# Side-chain substitutions in a minibinder against a YceI-like protein

The target is a lipid/polyisoprenoid-binding YceI-like domain-containing protein from Bacteroidota.

Target sequence: MKKLLLTALLASSTIVSAQQYLTREARLSFDAGSPLEDIEAFTESGSAVFDASSGKIGVQVLMTSFQFKRALMQEHFNENYVESEKFPKASFKGTYSEGKVTGELSIHGVTKEISVPATLREDNENFVLTTAFDIILAEYNVEIPSAVTDKISKAASIQVQATLKSVGK

Starting binder: SYEAEMLYPQNVMTNIEFTQVAGKATDDQWKRYAALDKEFAEIFAKLEATDDPDLRAEYIAQNQELLRQMKAVIEEVRQ

Modelled complex:
Amino acid sequence: MKKLLLTALLASSTIVSAQQYLTREARLSFDAGSPLEDIEAFTESGSAVFDASSGKIGVQVLMTSFQFKRALMQEHFNENYVESEKFPKASFKGTYSEGKVTGELSIHGVTKEISVPATLREDNENFVLTTAFDIILAEYNVEIPSAVTDKISKAASIQVQATLKSVGK
Amino acid sequence: SYEAEMLYPQNVMTNIEFTQVAGKATDDQWKRYAALDKEFAEIFAKLEATDDPDLRAEYIAQNQELLRQMKAVIEEVRQ
């Protein structure tokens, strides 16, 4: 009966083709500078994953991968501010929908919900993720010395730019 | 193969999940997770370095088991 052959074809075609996109070269930068210290750094070795079928996004970065202008500031950042030996990575896990990413941002062992504007667009078979937003460092238990006049916790400006390529193609 | 190509993104997502709970992890849990992730990276490098289909199948299976164990540590931390 010809329906059995059609059923077998449909059963074998139910193996879901993962619409996964990946980069190992996501660019992340931040600026948390103060009058006392120039705290500005970037990396081009972040990892990002996007599942086009669900809208799920994951981003992670090794804290020691951030490049600073001055090696002493890089050492202070990792040792004293983010404690990268104990908390080696920052990460985001969330969902892209309607011009925003919403999810959990983890820095310095502290996880908090965020919802921020983002662009995630298809470009020549890739997806390009861009976002820029601020965080309050004290909310992640990150304390950076400031001038005596500063009674408000320091903000850090964060930028992410990633071109994600299809997995398996 | 697709299974081999999905290992790295699965590792990334597993590491993201651990990072989300790492503030609650004991020193023992953290060290066990880090050792598993290090072993994953070593086996993954061996997988990328060989075209022998028998070795590739073995390395894929080892990495899949390491991901399972890493997820088990995550669930232990969540309890």
């Amino acid at each position: 009966m010809k329906k059995l052959l059609l059923t077998a074809l449909l059963a074998s075609s139910t193996i879901v083709s993962a619409q996964q996109y990946l980069t190992r070269e996501a660019r992340l930068s931040f600026d948390a500078g103060s009058p006392l210290e120039d705290i500005e750094a970037f990396t081009e070795s972040g990892s990002a994953v996007f599942d086009a079928s669900s809208g799920k996004i994951g981003v992670q970065v090794l804290m020691t991968s951030f490049q600073f202008k001055r090696a002493l500031m890089q050492e202070h950042f990792n040792e004293n501010y983010v404690e990268s030996e104990k908390f080696p990575k920052a990460s985001f896990k969330g969902t892209y929908s309607e011009g925003k990413v919403t999810g959990e941002l983890s820095i310095h062992g502290v996880t908090k919900e965020i919802s921020v504007p983002a662009t995630l667009r298809e470009d020549n078979e890739n997806f390009v993720l861009t976002t820029a937003f601020d965080i309050i460092l004290a909310e992640y238990n990150v304390e950076i010395p400031s001038a005596v006049t500063d009674k408000i916790s320091k903000a850090a400006s964060i930028q992410v730019q990633a071109t994600l390529k299809s997995v398996g193609k | 193969s697709y299974e081999a190509e999905m290992l790295y993104p699965q590792n990334v997502m597993t590491n993201i999940e651990f990072t989300q709970v790492a503030g609650k992890a004991t020193d023992d849990q953290w060290k066990r997770y880090a050792a598993l992730d290090k072993e994953f990276a070593e086996i993954f490098a061996k997988l990328e370095a060989t075209d022998d289909p028998d070795l590739r199948a073995e390395y894929i299976a080892q990495n899949q088991e390491l991901l399972r164990q890493m997820k088990a540590v995550i669930e232990e931390v969540r309890q």

Every structure and binding outcome here comes from computation rather than measurement.

## Met13Leu and Glu17Ala

With Met13Leu and Glu17Ala, the binder is expected to be much weaker than the starting design, our initial baseline. In its first helix, Met13 only grazes target Val49 and Gly58, while Glu17 forms a salt bridge with target Lys93. Neither replacement keeps a steady contact, and the binder shifts. Losing the charge pair is a plausible cause, but the substitutions cannot be judged separately.

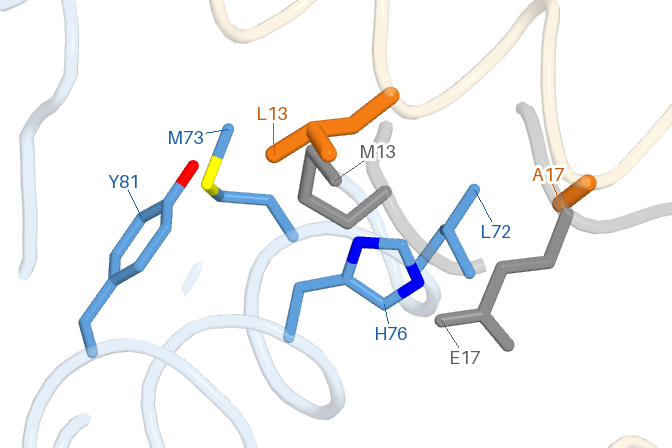
Met13Leu and Glu17Ala near target Leu72, Met73, His76 and Tyr81, with the old binder overlaid on the new pose, old side chains gray, new ones orange and target residues blue. Dashes in these pictures mark polar contacts in a single prediction; the text goes by what most predictions agree on, which may be fewer bonds.

## Met6Lys

Met6Lys is expected to make a far weaker binder. Met6 rests against target Gln20 and Val167, whereas lysine finds no lasting partner and the binder docks differently. A charged tip probably suits this site poorly.

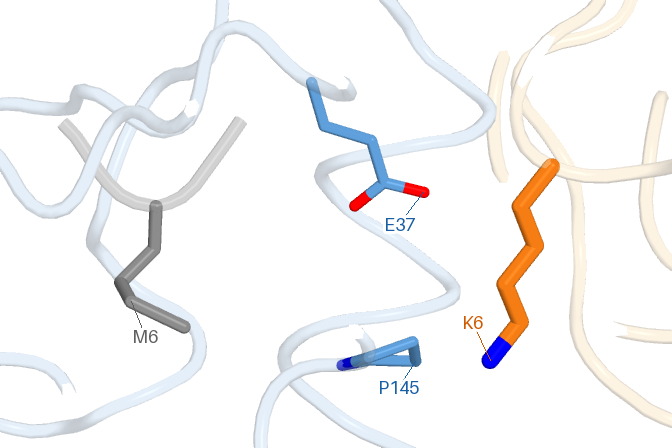
Met6Lys with target Glu37 and Pro145, the old binder overlaid on the new pose.

## Ile16Leu and Gln20Phe

Combining Ile16Leu and Gln20Phe gives a much weaker predicted binder. In the baseline, Ile16 lies across target strand residues Gly58, Val59, Gln60, Ser91 and Lys93, and binder Gln20 hydrogen-bonds to target Ser91, Ser106 and Thr111. The variant cannot be placed reliably. Either leucine's different branching or phenylalanine's nonpolar ring could be responsible.

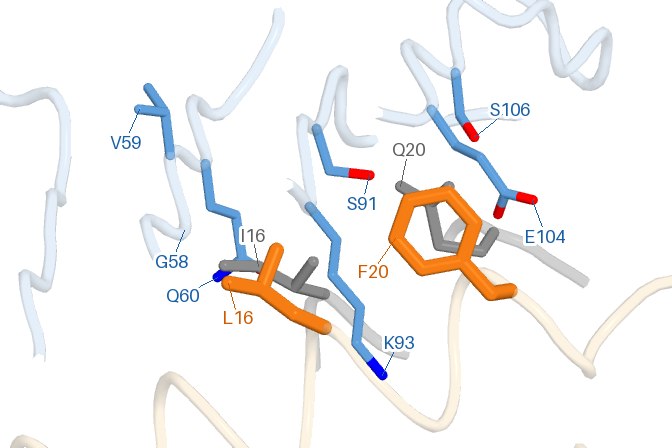
Ile16Leu and Gln20Phe with target Gly58, Val59, Gln60, Ser91, Lys93 and Ser106.

## Met6Gln

The Met6Gln design is expected to bind far more weakly. Its position on the target is uncertain. Glutamine is close to methionine in size but polar, so this result and Met6Lys together suggest that the site beside target Val167 prefers a hydrophobic side chain.

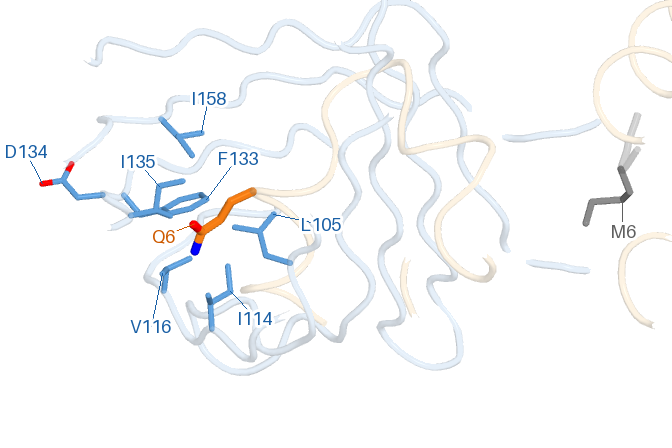
Met6Gln overlaid on the earlier design's pose, with target Leu105, Ile114, Val116 and Phe133.

## Met13Leu and Asn15Arg

A much weaker binder is also expected from Met13Leu with Asn15Arg. No dependable pose emerges, although both original residues make only glancing contacts, Asn15 with target Gln60 and Lys89. Arginine might repel that lysine, but Met13Leu has now appeared in two weakened designs and could also contribute.

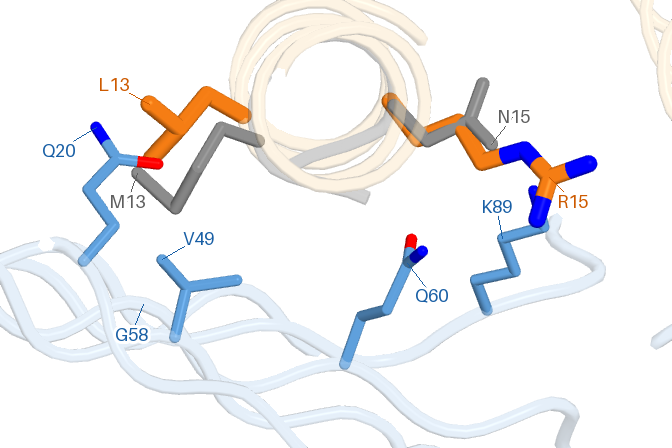
Met13Leu and Asn15Arg with target Gln20, Val49, Gly58, Gln60 and Lys89.

## Pro9Tyr

Pro9Tyr is expected to be a stronger binder and becomes the baseline. Proline packs against target Val49, and the larger tyrosine keeps that contact while reaching target Gln20 and Leu22. Elsewhere, binder Tyr2 gains contact with target Val167, and binder Phe44 with target Arg24. The ring probably covers this partly hydrophobic surface better, and replacing proline may also steady the first helix.

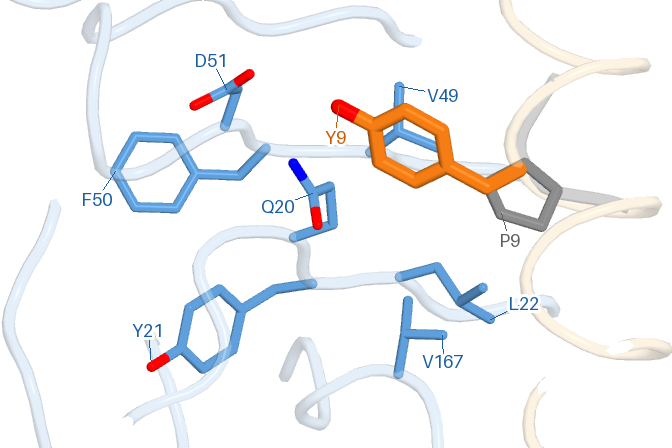
Pro9Tyr with target Gln20, Leu22, Val49, Phe50 and Val167.

## Asn15His

Against the new baseline, Asn15His is expected to be a far weaker binder. Like asparagine, histidine merely brushes target Gln60 and Lys89. Binder Phe44 loses its contact with target Arg24, but the local contacts do not explain so large a drop.

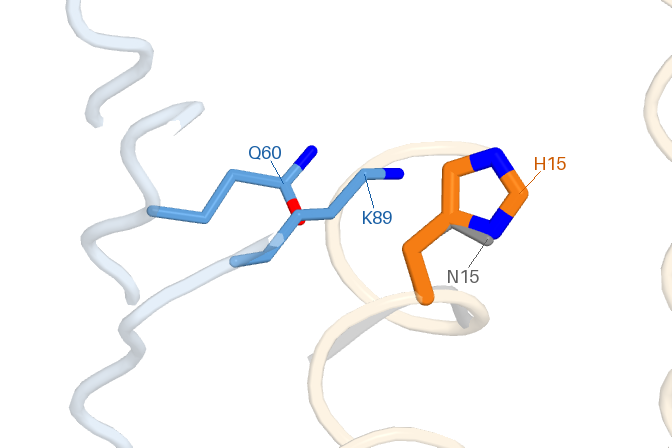
Asn15His with target Gln60 and Lys89.

## Val12Ala and Gln20Trp

Together, Val12Ala and Gln20Trp make a much weaker predicted binder. Val12 nestles against target Ser47, Val49 and Gln60, a patch that the shorter alanine hardly reaches. Trp20 leans on target Lys93 and Glu104, without the baseline's backbone hydrogen bond to Thr111. Lost packing, a bulky ring among charged residues, or both may be to blame.

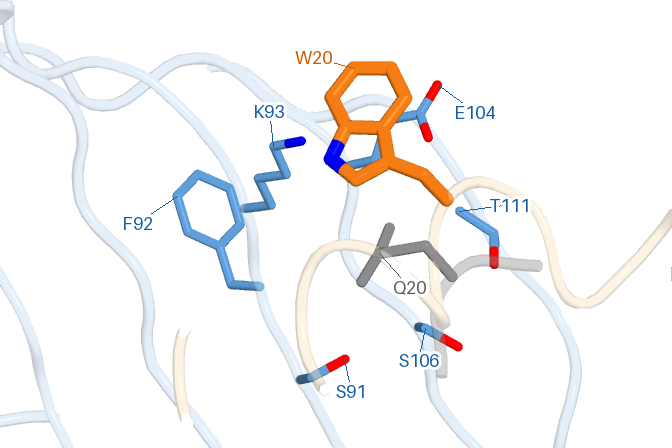
Gln20Trp with target Ser91, Lys93, Glu104, Ser106 and Thr111.

## Tyr2Asp and Tyr9Trp

The design carrying Tyr2Asp and Tyr9Trp is expected to be much weaker. Trp9 keeps tyrosine's packing partners and adds a hydrogen bond to the backbone of target Tyr21. However, Asp2 only skims target Gly168, where Tyr2 covers both it and Val167, and binder Met6 also loses Val167. Uncovering that valine may be the cost, though tryptophan's own effect is unknown.

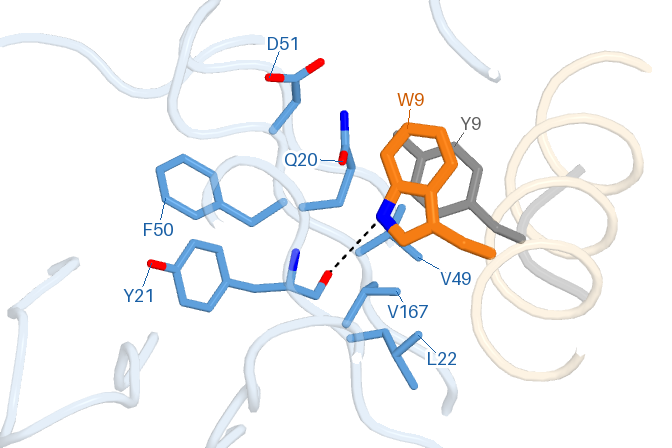
Tyr9Trp with target Gln20, Tyr21, Leu22, Val49 and Phe50.

## Gln20His

Gln20His is expected to bind about as strongly as the baseline, and is not carried forward. In place of the backbone hydrogen bond to target Thr111, histidine hydrogen-bonds to target Ser91 and Glu104 and packs along the neighboring strands. A polar ring seems acceptable here, but more contacts need not mean better predicted binding.

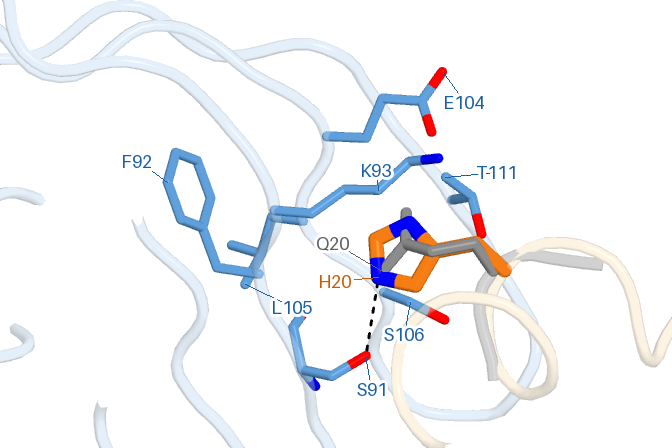
Gln20His with target Ser91, Phe92, Lys93, Glu104, Ser106 and Thr111.

## Ile16Gln

With Ile16Gln, the expectation is a far weaker binder. Glutamine hydrogen-bonds to the backbone of target Val59 and still touches Lys93, but gives up the rest of isoleucine's packing. Binder Tyr9 and Phe44 also lose target Leu22 and Arg24, respectively, while new contacts form elsewhere. The polar bond apparently cannot replace a close nonpolar fit against the strands.

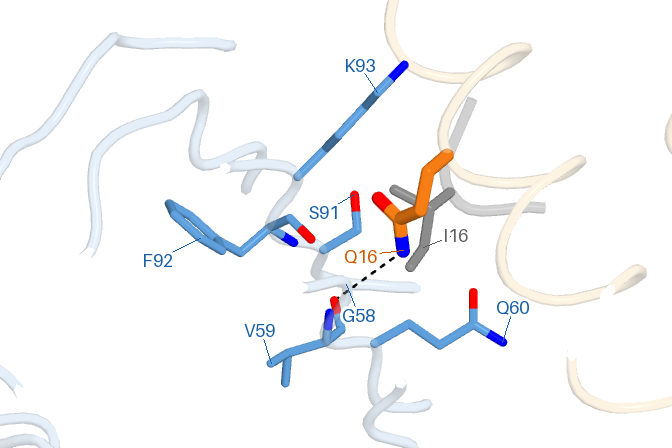
Ile16Gln with target Gly58, Val59, Gln60, Ser91 and Lys93.

## Gln20Leu

Gln20Leu yields a much weaker predicted binder. The backbone hydrogen bond to target Thr111 disappears, leucine holds no stable contact, and the binder adopts another pose. Given that histidine is tolerated, this site probably needs a side chain capable of hydrogen bonding.

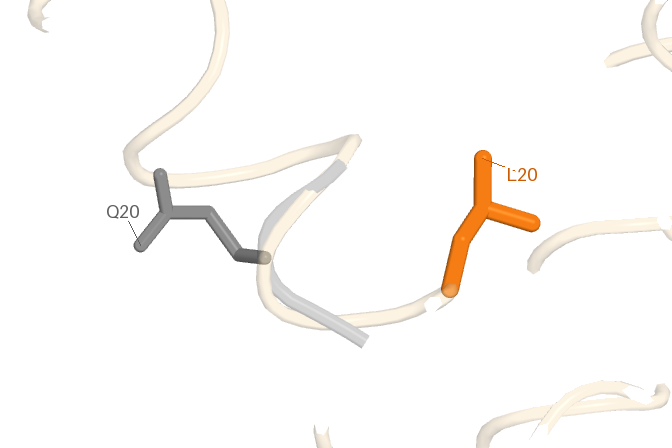
Gln20Leu with the old binder overlaid on the new pose and no target residue close enough to draw.

## Glu17Trp

A far weaker binder is expected from Glu17Trp. Tryptophan cannot form glutamate's salt bridge with target Lys93, and the binder has no convincing placement. Alongside the earlier design containing Glu17Ala, this suggests that the negative charge matters, although added bulk may hurt too.

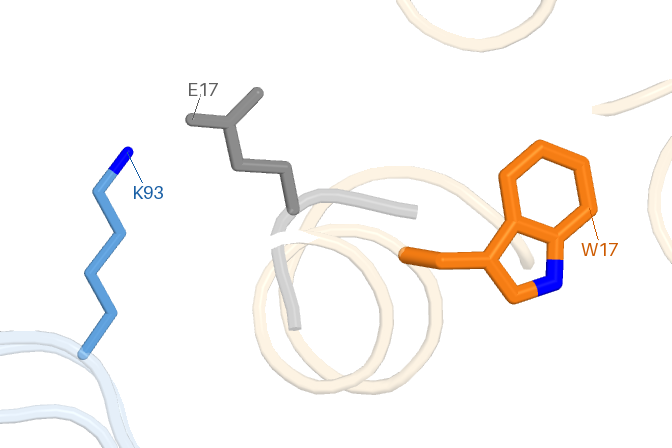
Glu17Trp overlaid on the earlier design's pose, with target Lys93.

## Tyr2His and Ile16Tyr

Pairing Tyr2His with Ile16Tyr is expected to weaken the binder greatly. The pose is too uncertain to read new contacts. Histidine may cover target Val167 less well, or tyrosine may crowd the surface around target Gly58 where isoleucine fits.

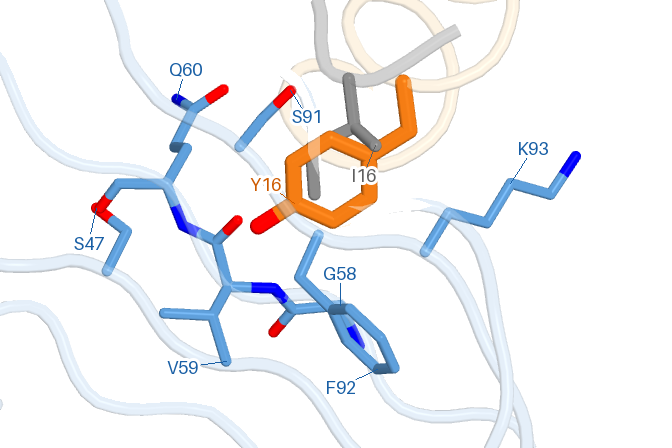
Ile16Tyr with target Gly58, Val59, Gln60, Ser91 and Lys93.

## Thr19Asn and Gln20Glu

Thr19Asn with Gln20Glu is expected to be a stronger binder, and both substitutions enter the baseline. Where Thr19 simply packs against target Ser91, Asn19 hydrogen-bonds to it and to the backbone of Lys89. Glu20 retains the backbone bond to target Thr111 and adds a salt bridge with Lys93, despite the like charge of Glu104 nearby. Binder Tyr9 trades target Leu22 for Phe50. Better polar matching probably explains the gain, but neither substitution can be credited alone.

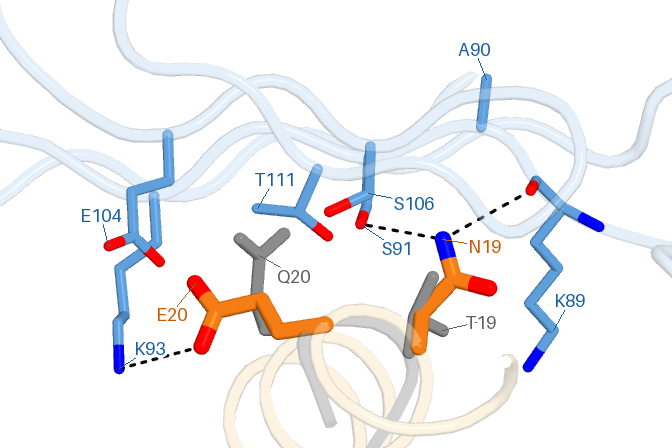
Thr19Asn and Gln20Glu with target Lys89, Ser91, Lys93, Glu104 and Thr111.

## What the target wants from a binder

The best design carries Pro9Tyr, Thr19Asn and Gln20Glu. It has a confidently modelled interface and is expected to be a much stronger binder than the start.

Final binder: SYEAEMLYYQNVMTNIEFNEVAGKATDDQWKRYAALDKEFAEIFAKLEATDDPDLRAEYIAQNQELLRQMKAVIEEVRQ

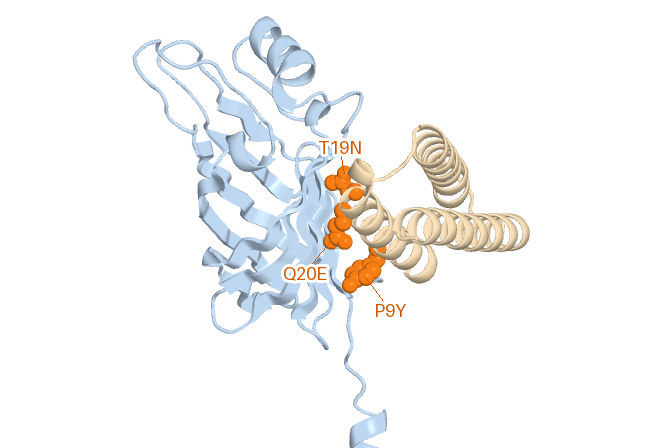
The final complex, with the target pale blue, the binder pale orange and side chains that differ from the start as orange spheres.

The predictions favor a first helix that begins with hydrophobic and aromatic contacts. Binder Tyr2 and Met6 cover target Val167, Tyr9 covers Val49, and the compact, branched Val12 and Ile16 fit against the strands. Further along, they favor polar chemistry: Asn19 bonding to target Ser91 and Lys89, and Glu17 and Glu20 pairing with Lys93, with glutamine or histidine also workable at position 20.

Binder Glu5, Tyr8, Trp30, Asp37, Phe44 and Glu48 add contacts, but their importance is untested.

The predictions argue against polar replacements for Met6 or Ile16, tryptophan at 17, leucine at 20 and histidine at 15. Changes to Tyr2, Val12 and Met13 appear only in weakened double variants, so the case for keeping them is less certain.